The target was a G-D-S-L family lipolytic protein from Anaeromyxobacter.

Target sequence: MIPPTPCRAGRLARPAVALAVVLVALGARAAGNAPAPLVYVALGDSTAAGQGGGPGGGYPPRLARRLEAAGLGVKLVNLGVAGATAGDLRRDQLPRALEARPGLVTVGIGINDLVQGRPLREFARDLEIVADFLKQTRATVVISSLPDLVDSPSAKGAPAALARRLDQFNAAIERVAERHGFLVADAFGETRRAVRRLGAGAVFSGDGFHPSAAGYDAWADALRQPVERALGARLQGRRPPAPPAAARP

Starting nanobody, numbered sequentially along the chain: DVQLVESGGGLVQAGGSLRLSCAASGFTFSEYTMYWGRQAPGKGREWVSGIRAGDGFTAYASSVKGRFTISRDNAKNTLYLQMNNLKPEDTALYYCAKPENPLSSTSFYWGQGTQVTVSS

Modelled complex:
């Protein structure tokens, strides 16, 4: 045998429960016959993982709670990893979306690409590969724009250069989403509005870079609108059929 | 111990075909979504295809869609990749992958790989 043995023994006779920051749907609904929950897969970086957000986490659990408040059962599968670039997402997270059988996928990625100075063309290529794969899952896919970081404490060194990079990355996100028929959540605009209303100190956490709880609420609000619109269409297939006299929609 | 052993690689001319196999042991094969990945010299690893446990639903990288076919034989604990119309850019080390745990991490067990070289 030429290669060494794999580094870890997998003794599992059956799959373990997925637990990477998973929030179980806590329905106040009728017990026993609740419809199967919507599987929501979150792909991304530290903002999906929830750095800076305290006990409430990042935007994926906050979105999940909003969807539950609107009447959906949600099973969150959060695959976000702190520090991830689009290339890391493509390599390490993307295939797991196939396994999860998602009904909803959110993609929040690119901040680390931007901060690391990765070429825009490489970011766009990675995002294109991700989008083409996700289209095959037939899930509702929402890609988030990058939040407006210009007023963050971390931006004080070069705010004009940061603004230009954010515009470039967000244009690439919009183009990829449009090409694949995906929805875009306006985290950029919602973060900007939150800063105007609450101040940057309230929207960014103590590290001056990651969102605070209020920043993550703004991000979750940006996601909720396109997601609820798209899920309303998909919810028609989950409701009891209309009486036979109803015209097909 | 999880073991993933790839075979079937080799040297082939452009336009040719190869069939890769991955013999799996040390886990209940039928319960896991399985994947093929590849790594060309000097490049990062990329996913090629996956096949879901249970219903056998498949997905492919756009670069191989229509040319490659992933399949599995749960009775033989074996994963396959049929590669047709091979191109020089398909030259890479190919390996199969098993998730460490279902959806609890992004970690994978990897085989050692089998080399595919496509000459122009």
């Amino acid at each position: 045998m030429i290669p060494p043995t794999p580094c870890r023994a997998g003794r599992l006779a059956r799959p373990a429960v997925a637990l990477a920051v998973v929030l179980v749907a806590l329905g106040a609904r009728a017990a026993g016959n609740a419809p199967a929950p919507l599987v929501y897969v979150a792909l991304g970086d530290s903002t999906a993982a929830g750095q800076g957000g305290g006990p409430g986490g990042g935007y994926p659990p906050r979105l999940a709670r909003r969807l539950e408040a609107a009447g959906l059962g949600v099973k969150l599968v959060n695959l976000g990893v702190a520090g991830a670039t689009a290339g890391d997402l493509r390599r390490d997270q993307l295939p797991r979306a196939l396994e999860a059988r998602p009904g909803l996928v959110t993609v929040g990625i690119g901040i680390n690409d931007l901060v690391q100075g990765r070429p825009l063309r490489e970011f766009a290529r990675d995002l294109e590969i991700v989008a083409d794969f996700l289209k095959q899952t037939r899930a509702t896919v929402v890609i988030s724009s990058l939040p407006d970081l210009v007023d963050s404490p971390s931006a004080k060194g070069a705010p004009a250069a940061l603004a230009r990079r954010l515009d470039q990355f967000n244009a690439a996100i919009e183009r990829v989403a449009e090409r694949h028929g995906f929805l875009v959540a306006d985290a950029f605009g919602e973060t900007r509005r939150a800063v105007r209303r609450l101040g940057a100190g309230a929207v960014f956490s103590g590290d001056g870079f990651h969102p605070s709880a209020a920043g993550y609420d703004a991000w979750a609000d940006a996601l909720r609108q396109p997601v609820e619109r798209a899920l309303g269409a998909r919810l028609q297939g989950r409701r009891p059929p209309a009486p036979p006299a109803a015209a097909r929609p | 111990d999880v073991q993933l052993v790839e075979s079937g690689g080799g040297l082939v001319q452009a336009g040719g075909s190869l069939r890769l196999s991955c013999a799996a042991s040390g886990f209940t094969f039928s319960e896991y979504t399985m994947y093929w990945g590849r790594q060309a010299p000097g490049k990062g690893r990329e996913w090629v295809s996956g096949i879901r446990a249970g219903d056998g639903f498949t997905a492919y990288a756009s670069s191989v869609k229509g040319r490659f076919t992933i399949s599995r034989d749960n009775a033989k604990n074996t994963l396959y990749l049929q590669m047709n119309n091979l191109k020089p850019e398909d030259t890479a080390l190919y390996y199969c992958a098993k998730p460490e745990n279902p959806l609890s991490s992004t970690s994978f067990y990897w085989g050692q790989g089998t080399q595919v070289t496509v000459s122009s």

All structures described here, and every rise, fall or lack of change in binding, were computed rather than measured.

## Asn101Gly in CDR3

The first variant carried Asn101Gly and scored far above the starting design. Asparagine had hydrogen bonded to target Arg96 through its backbone, so glycine could keep that bond without a side chain. The nanobody also shifted and picked up contacts: its Ser62 hydrogen bonded to target Asp132, its Glu100 backbone bonded to target Arg96, and its Phe108 settled against target Pro95.

Glycine allows backbone angles that other residues disfavor, which may have let the loop seat more comfortably. This variant became the working design.

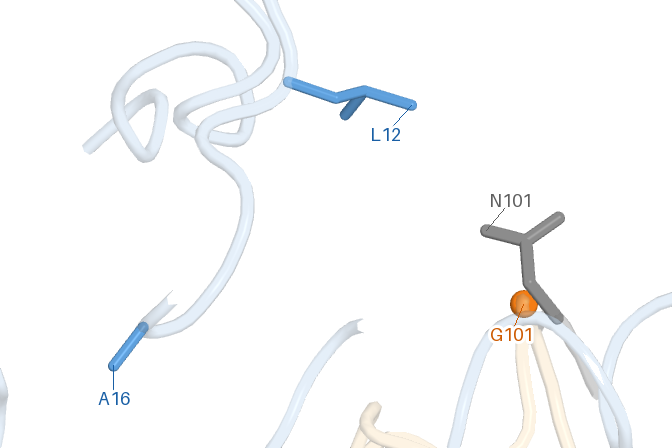
Asn101Gly, with the old side chain in gray, the new residue in orange, and target Leu12 and Ala16 in blue. Each close-up shows one of several predicted models, with close polar atoms joined by dashes; the discussion ignores those that don't recur across predictions.

## Ser105Gly in CDR3

With Ser105Gly, further along the same loop, predicted affinity decreased. Position 105 kept its backbone hydrogen bond to target Arg96, but the backbones of binder Glu100 and Pro102 lost theirs, and binder Phe57 came away from target Gln136. Serine may therefore have helped hold the loop in shape, and it stayed in the working design.

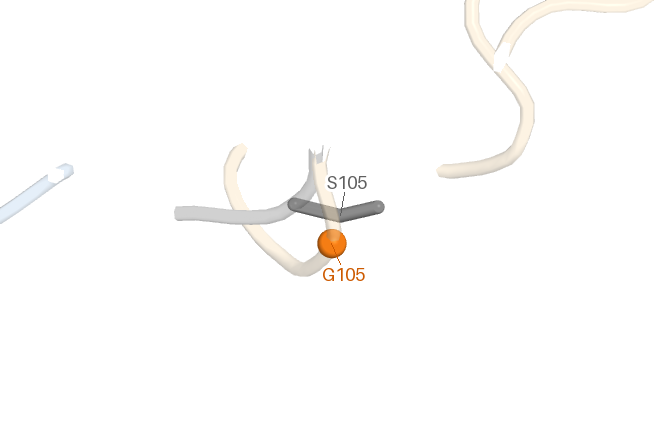
Ser105Gly, with the previous binder overlaid on the new pose and no target residue near enough to draw.

## Arg52Gly in CDR2

Arg52Gly sent computed binding sharply down. The arginine had hydrogen bonded to the backbone of target Leu98 and rested against target Glu99 and Arg101, despite sharing a positive charge with the latter. Glycine only grazed Arg101. The nanobody moved, losing the bond from its Ala53 backbone to target Arg101, along with the packing of its Trp47 and Phe57 against target Arg91 and Gln136, respectively. The long side chain apparently contributed more than the charge repulsion cost.

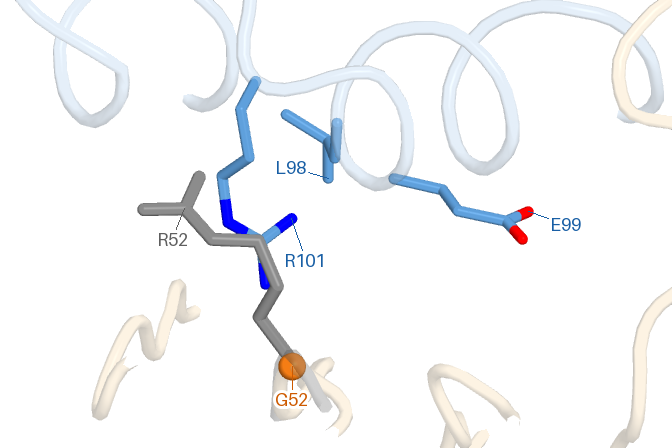
Arg52Gly, shown with target Leu98, Glu99 and Arg101.

## Thr33Tyr in CDR1

The Thr33Tyr variant scored about level with the working design. Threonine had lain against target Glu99. Tyrosine kept that contact and added a hydrogen bond to the same residue's backbone, while the binder shifted position. Hydrogen bonds at an interface often replace bonds to water, which may be why the extra one brought no clear gain. The mutation was not carried forward.

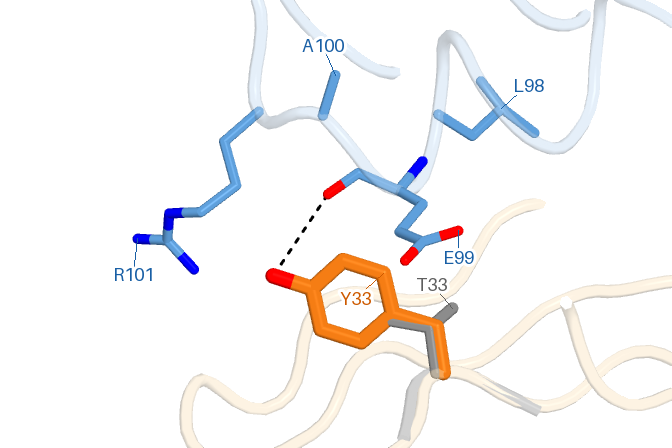
Thr33Tyr, shown with target Leu98, Glu99, Ala100 and Arg101.

## Asp55Arg in CDR2

After Asp55Arg, predicted affinity decreased steeply. Aspartate had formed a salt bridge with Arg101, in a loop of the target, and the mutation swapped its negative charge for a positive one. The variant could not be placed reliably on the target, so its contacts were unknown, but turning an attraction into a repulsion was a likely cause.

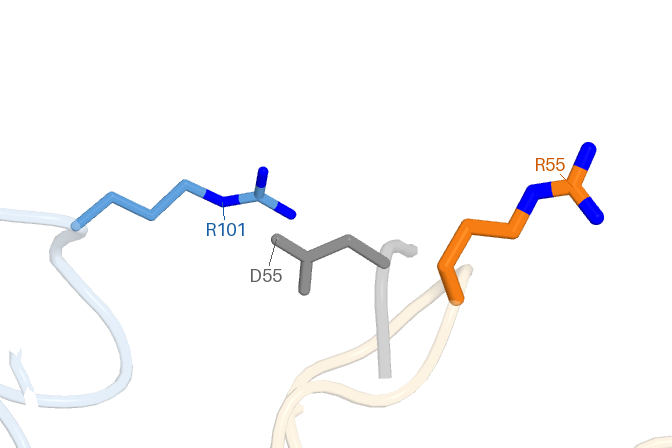
Asp55Arg, superimposed on the earlier design's pose beside target Arg101.

## Leu103Phe in CDR3

Leu103Phe scored far below the working design. Leucine had sat against target Val77, Glu99 and Ala100, and the larger phenylalanine touched these as well as target Arg96. Elsewhere, binder Glu100 lost its backbone bond to Arg96, and binder Thr106 parted from target Gln93. The rigid aromatic ring may have fitted poorly on this partly charged surface, even though it reached more of it.

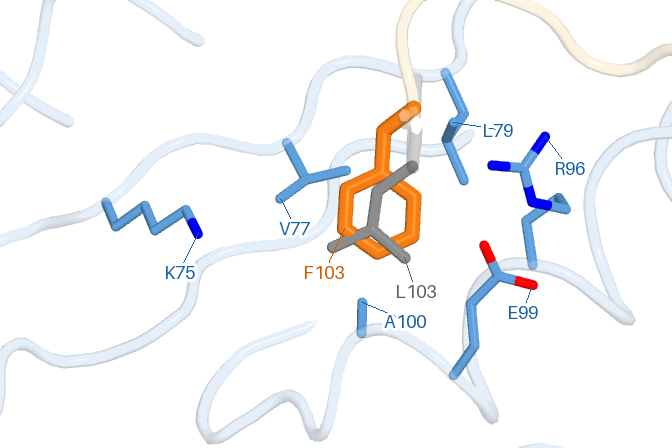
Leu103Phe, shown with target Lys75, Val77, Leu79, Arg96, Glu99 and Ala100.

## Tyr35Arg in CDR1

With Tyr35Arg, computed binding went down by a wide margin. Tyrosine had both packed against Pro95, in a target helix, and hydrogen bonded to its backbone. No dependable arrangement emerged for the arginine variant. Aromatic rings pair well with proline, and a flexible, charged side chain was probably a poor substitute, especially next to the positive target Arg96.

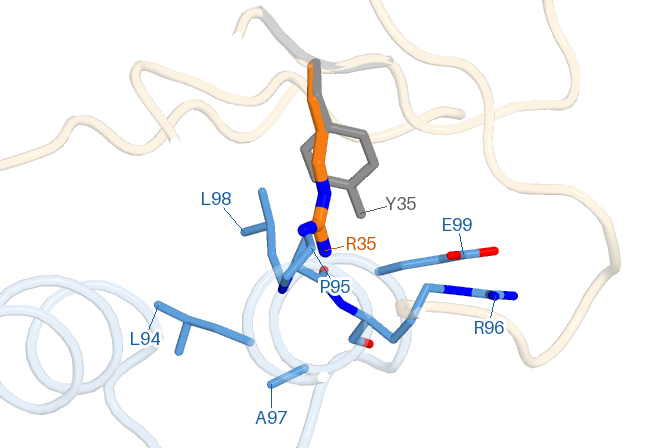
Tyr35Arg, overlaid on the earlier design's pose with target Leu94 through Glu99.

## Leu103Asn in CDR3

Predicted affinity increased with Leu103Asn. Where leucine had pressed against target Val77, Glu99 and Ala100, asparagine made only glancing contact with target Leu79 and Arg96. Binder Glu100 again lost its bond to target Arg96, and binder Thr106 its contact with target Gln93.

Those same losses had accompanied phenylalanine, so they could not account for the opposite outcomes. The contacts did not explain this gain, though a compact polar residue may have been easier to accommodate beside charged neighbors. Asn103 joined Gly101 in the working design.

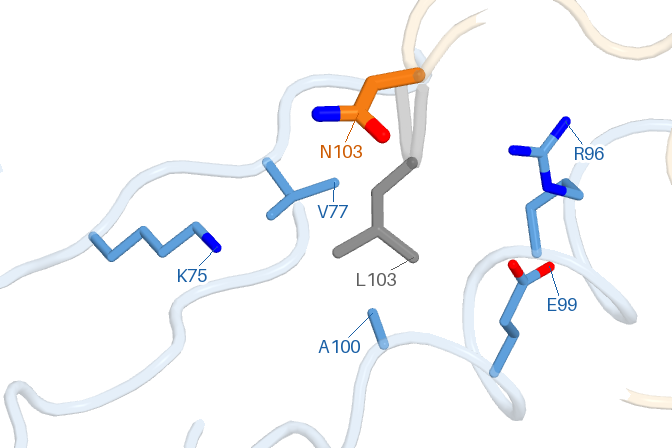
Leu103Asn, shown with target Lys75, Val77, Arg96, Glu99 and Ala100.

## Thr58Met in CDR2

Thr58Met left computed binding essentially unchanged. Both threonine and the longer, more hydrophobic methionine merely brushed target Gln136. The binder shifted and its Ala59 stopped packing against that glutamine, at no evident net cost. Position 58 appeared to contribute little directly, and threonine was retained.

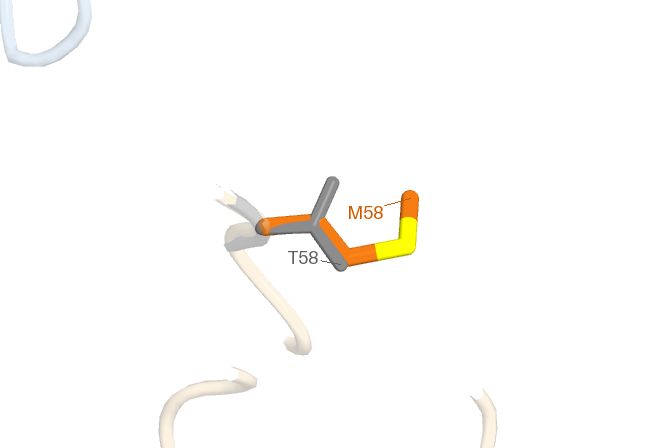
Thr58Met, with the previous binder superimposed on the new pose and no target residue close enough to show.

## Arg52Ser in CDR2

The Arg52Ser variant scored far below the working design. Its position on the target was too uncertain to assign contacts. Serine can form hydrogen bonds, but it was probably too short to reproduce arginine's bond to the target Leu98 backbone or its packing along target Glu99 and Arg101.

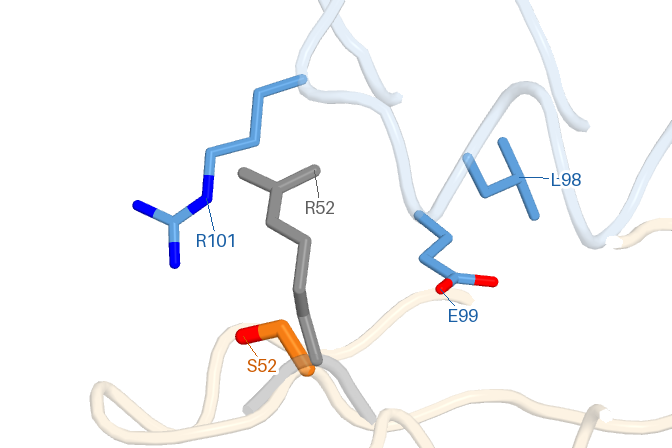
Arg52Ser, placed on the earlier design's pose with target Leu98, Glu99 and Arg101.

## Arg52His in CDR2

Arg52His brought a large decrease in predicted affinity. Again, there was no trustworthy model of the complex. Histidine offers more bulk than serine and can donate a hydrogen bond, yet its ring lacks arginine's length and flexibility. The result suggested that spanning target Leu98, Glu99 and Arg101 took reach as well as polarity.

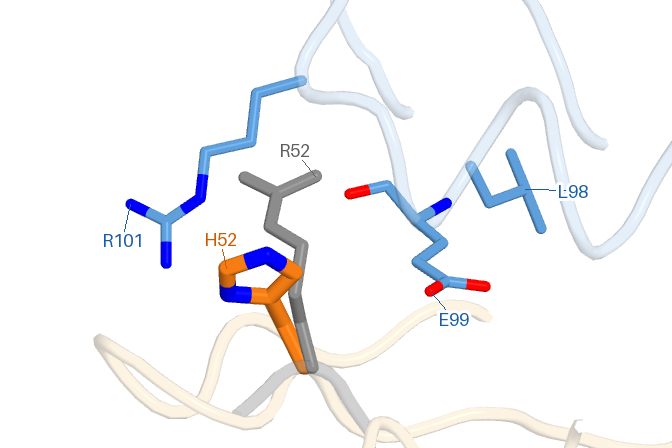
Arg52His, overlaid on the earlier design's pose with target Leu98, Glu99 and Arg101.

## Asp55Pro in CDR2

For Asp55Pro, computed binding went far down. Aspartate had packed against target Arg101 and paired with its charge, whereas the proline variant had no well-defined placement. Proline cannot form a salt bridge and may also have strained the loop. Together with Asp55Arg, this pointed to the loss of the negative charge as a shared cause.

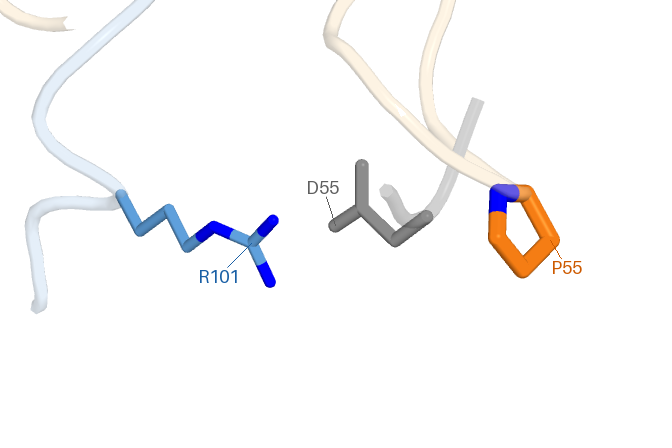
Asp55Pro, set on the earlier design's pose next to target Arg101.

## Ser105Thr in CDR3

Ser105Thr scored far below the working design. Threonine kept the backbone hydrogen bond to target Arg96, so the contacts offered no explanation. It differs from serine by only a methyl group, but that group creates a branch close to the backbone, which may have disfavored the shape this loop needed.

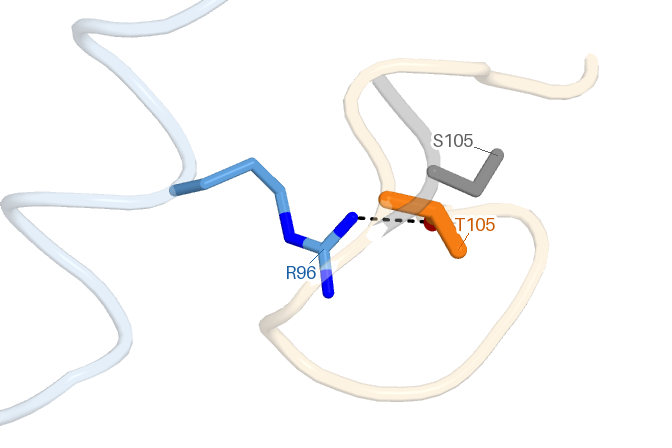
Ser105Thr, shown with target Arg96.

## Ser105Val in CDR3

With Ser105Val, predicted affinity decreased greatly. The binder moved, the backbone bond from position 105 to target Arg96 disappeared, and valine leaned on target Leu79 instead. That lost bond was unlikely to be the whole story, since threonine had kept it and also fared badly. Both residues branch near the backbone, and the milder decline with glycine fitted a preference for a small, unbranched side chain.

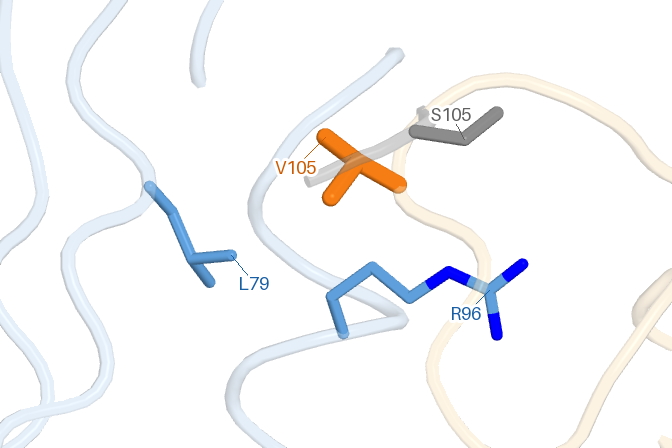
Ser105Val, shown with target Leu79 and Arg96.

## Arg52Asp in CDR2

Computed binding went steeply down with Arg52Asp. On charge alone, aspartate might have suited the nearby target Arg101, but the variant yielded no reliable bound structure. As with glycine, serine and histidine, the shorter residue probably could not replace arginine's packing and its hydrogen bond to the target Leu98 backbone. Arg52 stayed in the working design.

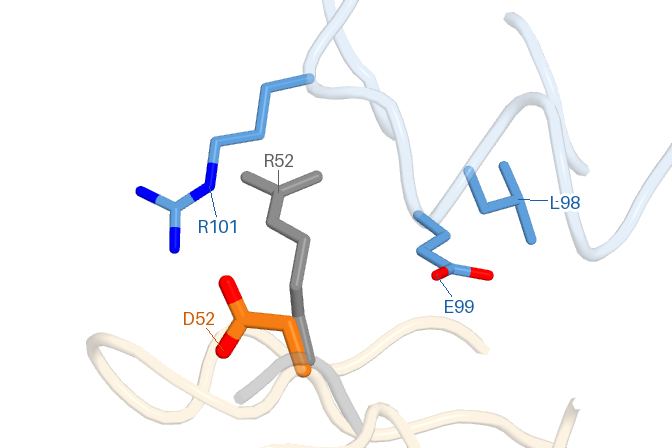
Arg52Asp, superimposed on the earlier design's pose with target Leu98, Glu99 and Arg101.

## The resulting design

The best design overall combined Asn101Gly and Leu103Asn. It scored far above the starting nanobody, and its interface was predicted with confidence.

Final sequence: DVQLVESGGGLVQAGGSLRLSCAASGFTFSEYTMYWGRQAPGKGREWVSGIRAGDGFTAYASSVKGRFTISRDNAKNTLYLQMNNLKPEDTALYYCAKPEGPNSSTSFYWGQGTQVTVSS

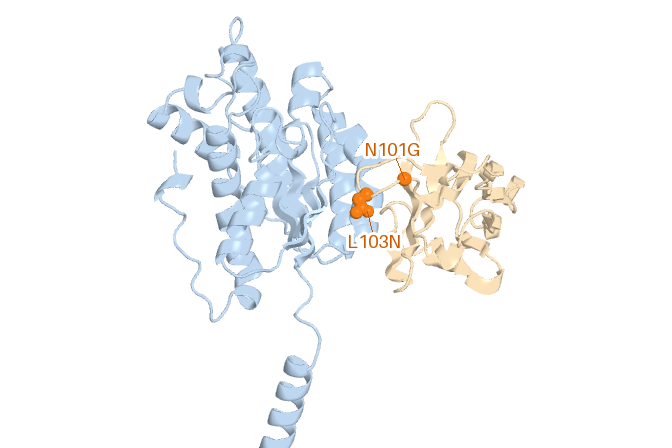
The whole final complex, with the target in pale blue, the binder in pale orange, and the Asn101Gly and Leu103Asn sites as orange spheres.

## What this target wants from a binder

The predictions favored a binder that covered the target's helical surface around Pro95 and Arg96 and reached the adjoining loop at Arg101. On the nanobody, that meant an aromatic hydrogen bond donor, Tyr35, against target Pro95; a long donor, Arg52, reaching the target Leu98 backbone; and a negative charge, Asp55, paired with target Arg101. Binder Phe57 and Ala59 through Ser62 met a second patch at target Asp132, Phe133, Gln136 and Thr137, while binder Trp47, Pro99 and Phe108 packed around target Pro95 and Arg96. Alternatives at those supporting positions were not tested.

In CDR3, the predictions favored glycine at 101, a compact polar asparagine at 103, and serine at 105, with its backbone bonded to target Arg96. They disfavored a bulky ring at 103, branching or glycine at 105, arginine at 35, a shorter residue at 52, and loss of the acid at 55. Extra contacts alone were a poor guide to predicted affinity: both retained mutations reduced a side chain's bulk or its packing, and left the CDR1 and CDR2 anchors in place.